An aspartate on a strand of the target sat at the centre of this site, flanked by leucines and with glutamates nearby. The target was the AbiEi antitoxin of a type IV toxin-antitoxin system from Luteococcus, and the binder was a nanobody. Nothing was tested at the bench, so all structures and binding effects here are model predictions.

Target sequence: MSDLLRLRRRDLSPVAAHRALQRGELQRIAPGVYRKSDRTAVDQDKLQAVALRPHATICLVSALAHHDLVDEIPTSLQVALPRGTRIPKRTPTLTWHAFDPDTFELGRDLVTIDGSSELIELYSPERSIVDAFRLRGQLGYETARDALKEWLRRGGKPAEIAQLAIQIPRAKRPVFDALEVLS

Starting nanobody: QVQLVESGGGLVQAGGSLKVSCAASGRTVSDLNMAWFRQAPGKEREFVSGISRYGNTIYADSVKGRFTISRDNTKNTVSLQMDSLKPEDTAVYYCAAADARWSQSLLIRNPDYWGQGTQVTVSS

The predicted pose of the binder on its target:
Amino acid sequence: MSDLLRLRRRDLSPVAAHRALQRGELQRIAPGVYRKSDRTAVDQDKLQAVALRPHATICLVSALAHHDLVDEIPTSLQVALPRGTRIPKRTPTLTWHAFDPDTFELGRDLVTIDGSSELIELYSPERSIVDAFRLRGQLGYETARDALKEWLRRGGKPAEIAQLAIQIPRAKRPVFDALEVLS
Amino acid sequence: QVQLVESGGGLVQAGGSLKVSCAASGRTVSDLNMAWFRQAPGKEREFVSGISRYGNTIYADSVKGRFTISRDNTKNTVSLQMDSLKPEDTAVYYCAAADARWSQSLLIRNPDYWGQGTQVTVSS
Repeated sequence: MSDLLRLRRRDLSPVAAHRALQRGELQRIAPGVYRKSDRTAVDQDKLQAVALRPHATICLVSALAHHDLVDEIPTSLQVALPRGTRIPKRTPTLTWHAFDPDTFELGRDLVTIDGSSELIELYSPERSIVDAFRLRGQLGYETARDALKEWLRRGGKPAEIAQLAIQIPRAKRPVFDALEVLS
Repeated sequence: QVQLVESGGGLVQAGGSLKVSCAASGRTVSDLNMAWFRQAPGKEREFVSGISRYGNTIYADSVKGRFTISRDNTKNTVSLQMDSLKPEDTAVYYCAAADARWSQSLLIRNPDYWGQGTQVTVSS
């Protein structure tokens, strides 16, 4: 299961980790967390996200892109954490978002990380669209609208996304307004 | 109200292949998160593979590269193709499902629906 070597689990000693890093035999993924340097391509951003926070969940533009609902290429991996979780520092390729803990689990799905046996959570197409409307001030209304249009074109059922929007704070009105215009 | 019925189990030689299938009724498989679990004698039931309603697949490390999960919406079935079988793969294989509105993580921890299981035996 684990592609990661952790000092906390005593998979290796701090001295051994230091020596292996100096020799290029390991790469550091997060503080106290290492991976063998095998030159196999790996999605380092996703791996770092889950190594730093077990609840890390791909969200917003990154989740929409995963579902082919936008053409936009995100400049950093968008990752959600439950509000109250300490946001990791010094992660320039990751953008962290604090999501409502009461609804955090809604629409989460496990996916593989390219080049690793580790898994990470990803928000479903419906949850990602609902969040895009909720956060349209950041993402832009057109991004949320175009994602919804594409999802509907592929046979998405308005009732399913409406039902989810009712459960997510501040998502109901913008989603219902968009569904009224587009359907 | 979902019923799951497994089939396709049997005896196979080590290195051989076998396909088990799970027929669902009461709901369309495309509306469910579906998974295979297995339980060997004297061991706890363990996760083998899952397929979300969105088509995302995951595998336990012990079967990755050897097993393939698939879904057939026309037959309303989920199947597990098992290649390069080992004696350690001997177990009762159970089909499980959860309501699609919840995460695949919830499927793994607490499935809503279970089948009765099908025996797979891999001989040396």

Residues are numbered sequentially along each chain, not by an antibody scheme. At the start, the binder's CDR2 hydrogen-bonded to that aspartate, target D109, through S52 and N56, while CDR3 ran alongside target L106 to L110.

The first step made the substitutions R53A and S103A, and the variant was predicted to lose affinity. Binder R53 had formed a salt bridge with target E160, and binder S103 had rested against target R108. Alanine offers neither charge nor hydroxyl, and the variant had no reliable placement on the target. Either loss could have been responsible.

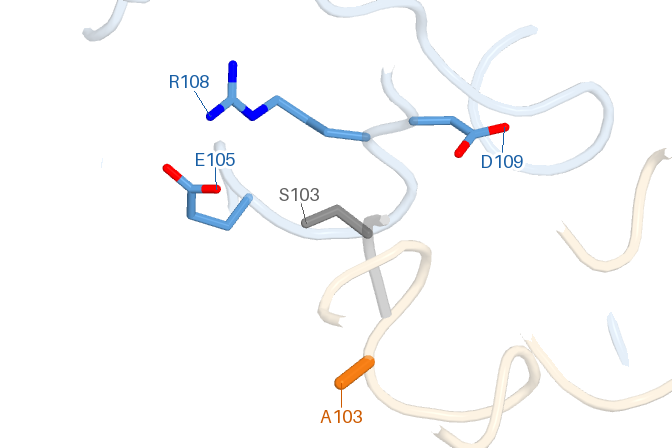
S103A overlaid on the earlier pose near target E105, R108 and D109, with the old side chain gray, the new one orange and target residues blue. Here and below, any dashes link polar atoms that lie close in one sampled model; the text follows the consensus of the predictions, so the two can differ.

With R53K, I58M and S105Y in place, the binder was expected to hold the target more loosely. Lysine kept the charge that had paired with target E160 but shortened its reach, methionine replaced a branched side chain lying on target L110, and tyrosine put a large ring where serine had hydrogen-bonded to target E121. No dependable pose emerged to separate these effects.

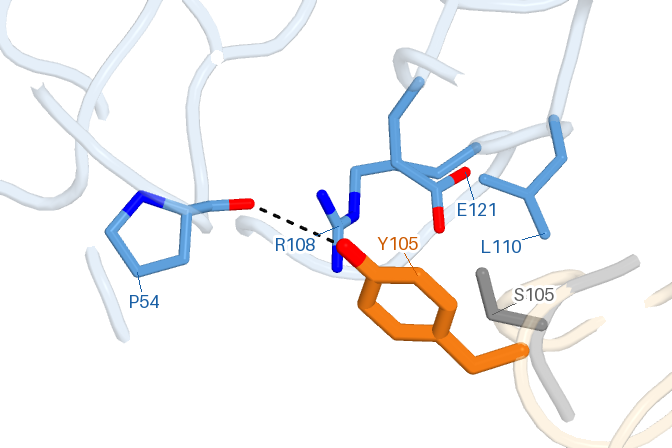
S105Y with target P54, R108, L110 and E121.

Carrying W102D, the binder was computed to be impaired relative to the running best, still the starting design. The tryptophan in CDR3 had lain against target L106, and the aspartate variant could not be placed with confidence. A small, charged side chain was probably a poor cover for that leucine.

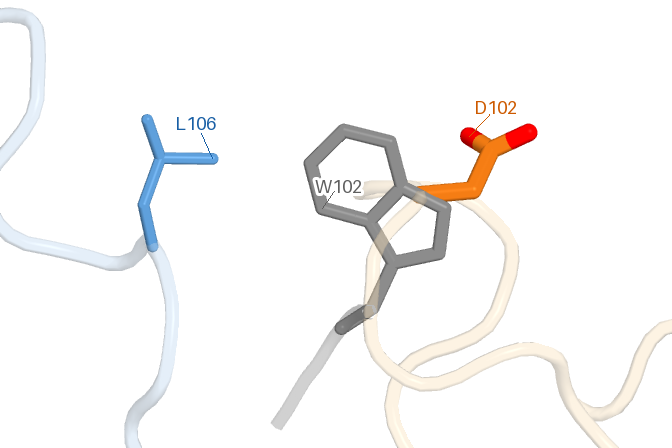
W102D overlaid on the earlier pose beside target L106.

Upon S52L, Y54F and I58M, the complex was predicted to form less readily. These substitutions removed the hydroxyls with which binder S52 and Y54 had bonded to target D109 and E126, and again altered the side chain on target L110. The pose became uncertain, plausibly because the acids lost their partners, though no single substitution could be blamed.

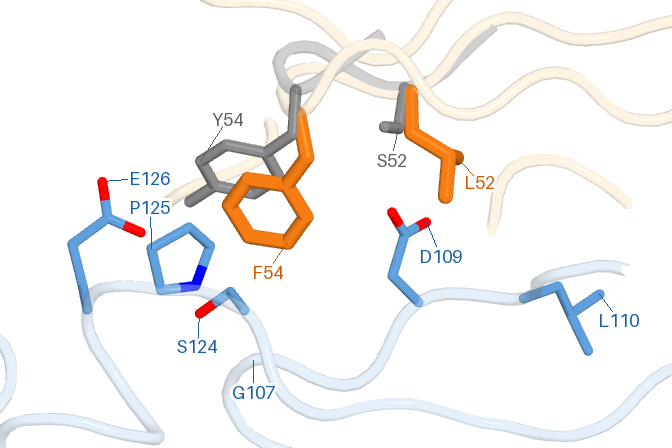
Y54F and S52L overlaid on the earlier pose near target D109, S124, P125 and E126.

The modelled effect of R101L, Q104L and L106H on binding was strongly positive. Binder R101 had only grazed target G107 and Q163, whereas L101 settled against target L106 and made a backbone-to-backbone hydrogen bond with G107. Binder L104 gave up the glutamine's hydrogen bonds to the backbone of target R108 and L110, and its contact with D109, and leaned on L110 instead. Binder position 106 had no lasting contact before or after, and binder N56 slipped off target V111.

Matching leucine to leucine probably buried enough nonpolar surface to outweigh the lost bonds, although the credit belongs to the set. All three substitutions were carried forward as the running best.

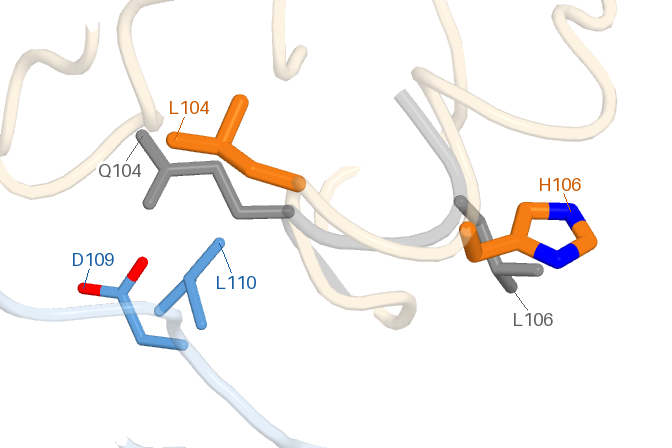
Q104L and L106H with target D109 and L110.

The Y54N variant was predicted to lose a great deal of affinity. Binder Y54 had spread over target D109, S124 and P125 while hydrogen-bonding to E126. Asparagine can also donate a hydrogen bond, but it lacks the ring and the length, and the variant found no convincing pose. Polarity alone did not appear to be enough here.

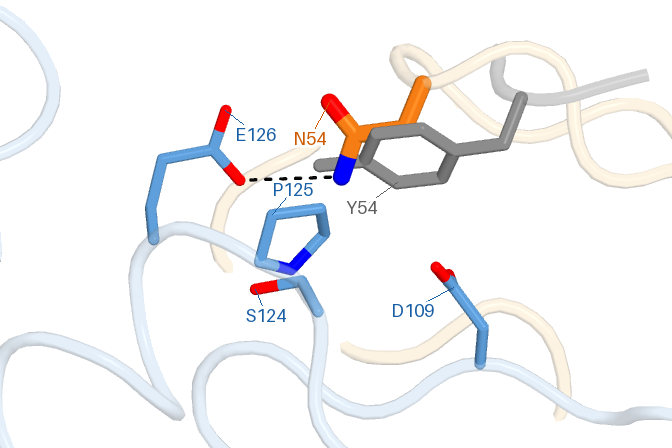
Y54N with target D109, S124, P125 and E126.

With N56H and W102F, the binder was expected to hold the target about as before. Binder H56 kept the hydrogen bond to target D109 and added contact with D109 and V111, while F102 covered target E105 and L106 as tryptophan had. Each replacement seemed able to do its predecessor's job, but the pair was not carried forward.

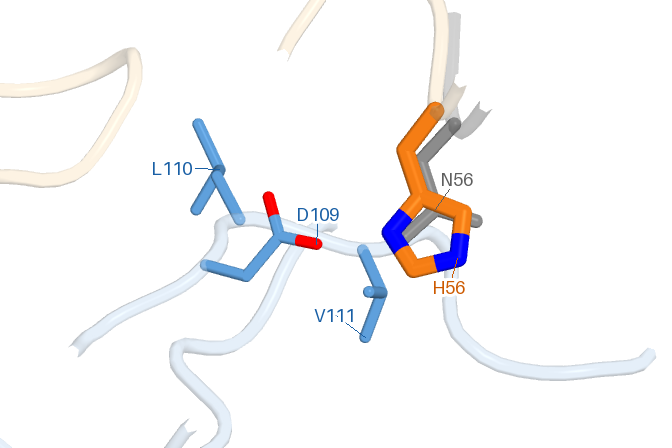
N56H with target D109, L110 and V111.

Carrying Y54L, the binder was impaired in predicted binding. Leucine still touched target D109 but lost S124, P125 and the hydrogen bond to E126. Neighbouring binder R53 switched its salt bridge from target E160 to E126. Nonpolar bulk thus seemed to replace only part of what tyrosine supplied, though the setback was smaller than with asparagine.

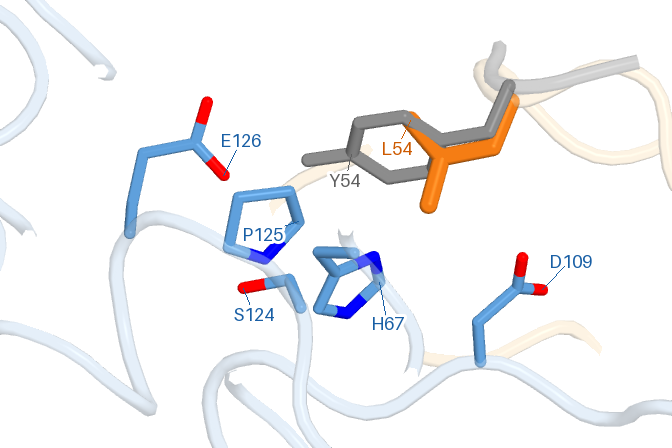
Y54L with target H67, D109, S124, P125 and E126.

Upon V29I and L32Y, the complex was computed to form more readily. Neither CDR1 position touched the target consistently before or after, so the contacts did not explain the gain. The larger side chains may have steadied the binder's own loops. Both joined the running best.

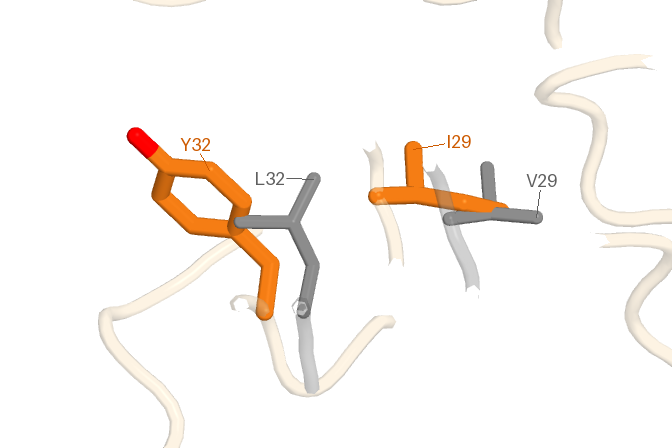
V29I and L32Y, with no target residue close enough to be drawn.

The predicted effect of S52D and L101R was strongly negative. Aspartate put a negative charge where binder S52 had bonded to target D109, inviting repulsion. Arginine reversed the earlier substitution that had brought binder position 101 against target L106 and G107. Either could have cost the variant its well-defined pose.

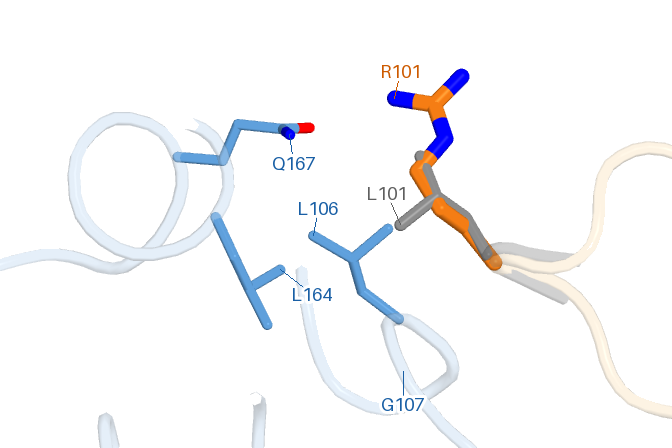
L101R overlaid on the earlier pose near target L106, G107, L164 and Q167.

The variant with Y54G, N56S and N110K was predicted to lose much of its affinity, and it had no trustworthy pose. Glycine removed the whole side chain that had spanned target D109 and S124 to E126, and serine shortened a hydrogen-bond partner of D109. Binder N110 had made no regular contact. The earlier single substitutions made the missing tyrosine the likeliest cause, without clearing the others.

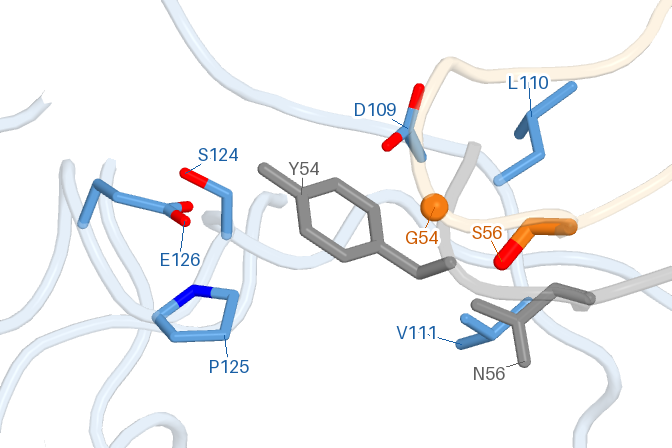
Y54G and N56S with target D109, L110, V111, S124, P125 and E126.

With L101M, the binder was expected to bind much as before. Methionine preserved both the contact with target L106 and the backbone bond to G107, suggesting that the position needed nonpolar bulk more than an exact shape. The running best kept its leucine.

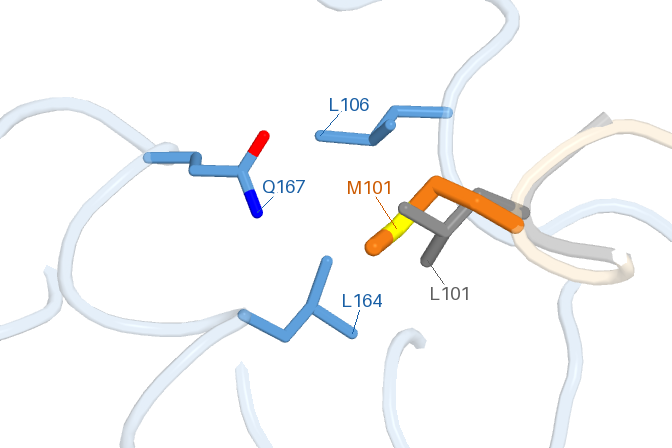
L101M with target L106, L164 and Q167.

Carrying S52N, the binder was severely impaired in modelled binding. Serine had hydrogen-bonded to target D109, and although asparagine could in principle do likewise, no reliable pose was found. This substitution stood alone and added no charge, which pointed to tight limits on size or geometry beside the aspartate.

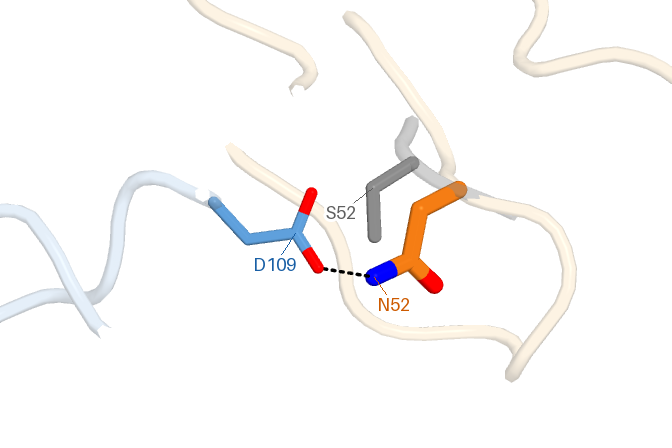
S52N with target D109.

Upon Y54D and S103P, the complex was predicted to form far less readily, and its arrangement became uncertain. Aspartate replaced the binder's ring with an acid facing target D109 and E126. Binder S103 had by then been lying against target R108 and D109 and bonding to E121. Proline removed its hydroxyl and constrained the CDR3 backbone, so both substitutions were plausible causes.

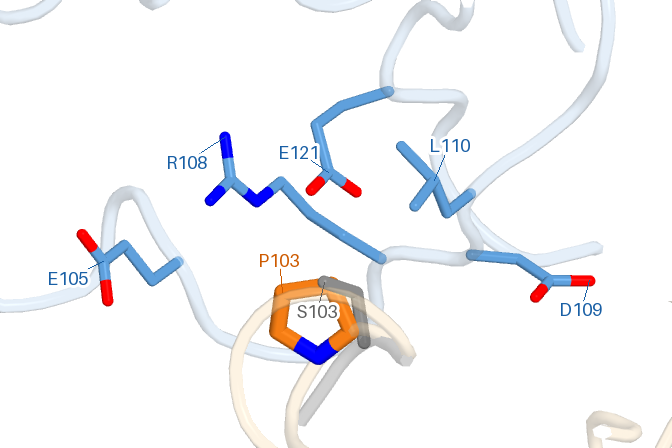
S103P overlaid on the earlier pose near target E105, R108, D109, L110 and E121.

The computed effect of S52Y and S103G was heavily negative. Tyrosine probably crowded the space beside target D109, in keeping with the other enlargements of binder S52. Glycine removed the side chain that had met target R108, D109 and E121. Without a credible pose, their shares could not be judged.

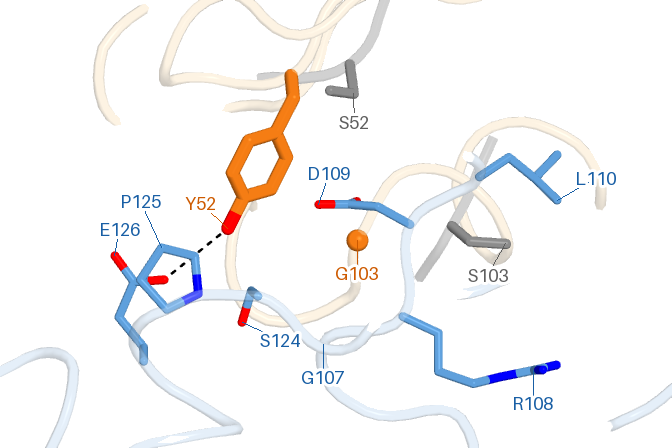
S103G and S52Y with target residues G107 to L110 and S124 to E126.

The W102N variant was predicted to lose affinity sharply. Where tryptophan had covered target E105 and L106, asparagine merely brushed E105 and R108, and binder Y54 also lost its contact with target D109. Since neutral asparagine fared poorly, as aspartate had, while phenylalanine had been tolerated, the loss of a broad nonpolar face was the likely common cause.

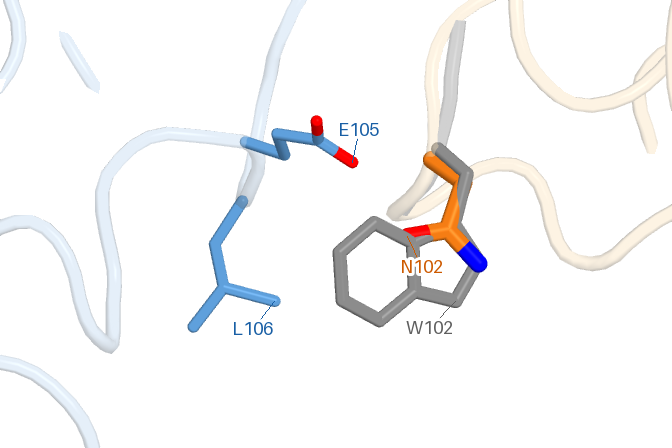
W102N with target E105 and L106.

With A98R, the binder was expected to hold the target more tightly. Neither residue at this CDR3 position made a lasting target contact, but binder H106 gained a hydrogen bond to target E105, while binder N56 stopped pressing against D109 and kept its hydrogen bond. The arginine may have reshaped the loop or complemented the acidic site from a distance. It was carried forward.

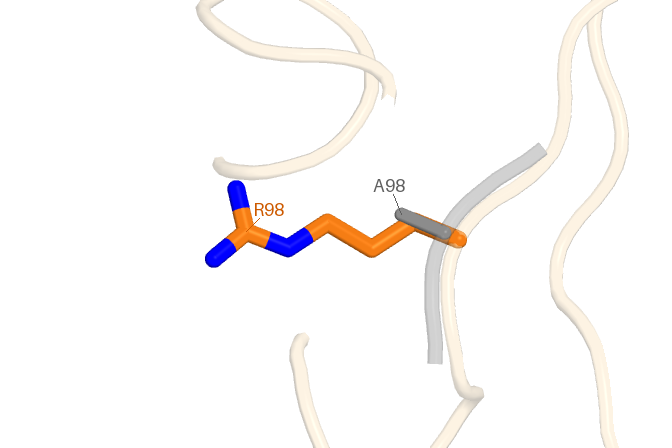
A98R, with no target residue close enough to be drawn.

Carrying S52N on this new running best, the binder was again predicted to be badly impaired. The serine that had bonded to target D109 was gone, and the pose was once more unresolved. The gain from A98R had apparently not relaxed the demands of this position.

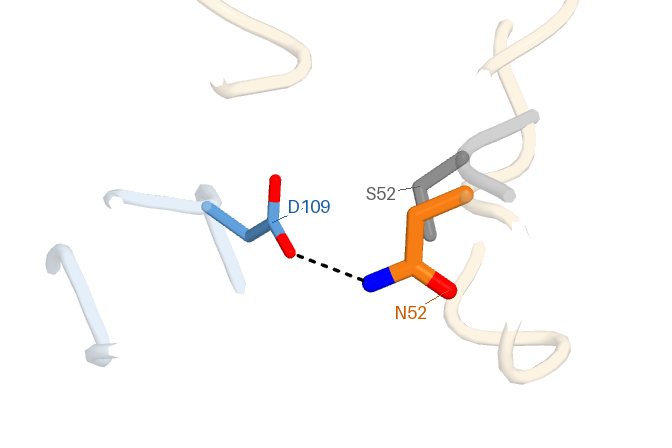
S52N with target D109.

The best design overall combined V29I, L32Y, A98R, R101L, Q104L and L106H. It had a confidently modelled interface and was predicted to bind far better than the starting nanobody.

Final nanobody: QVQLVESGGGLVQAGGSLKVSCAASGRTISDYNMAWFRQAPGKEREFVSGISRYGNTIYADSVKGRFTISRDNTKNTVSLQMDSLKPEDTAVYYCAARDALWSLSHLIRNPDYWGQGTQVTVSS

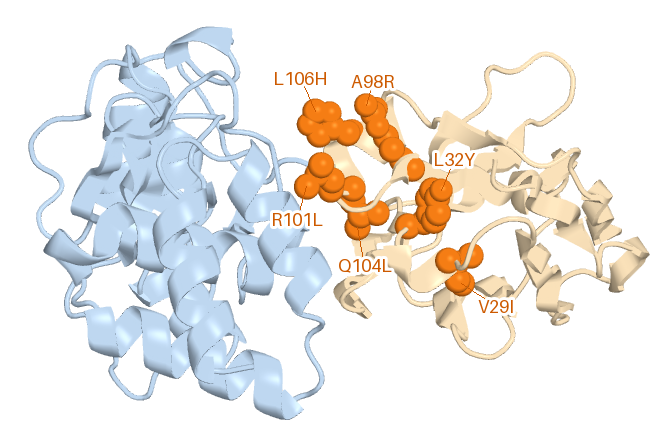
The whole final complex, with the target pale blue, the binder pale orange and the side chains that differ from the start as orange spheres.

The predictions favored a binder that met the target's acids with hydrogen-bond donors and covered its leucines with nonpolar side chains. In CDR2, that meant serine at 52 and asparagine or histidine at 56 for target D109, and tyrosine at 54 to cover S124 and P125 while bonding to E126. In CDR3, it meant leucine or methionine at 101 and an aromatic ring at 102 over target L106, with leucine at 104 on target L110.

Binder R53 against target E160, I58 on target L110 and L119, and S103 and S105 against target E121 also looked worth keeping, though none was tested alone. Binder H106 added a bond to target E105, and positions 29, 32 and 98 offered room for gains without direct contact. The predictions argued most clearly against enlarging binder S52, giving up the tyrosine at 54, or putting a small polar residue at 102.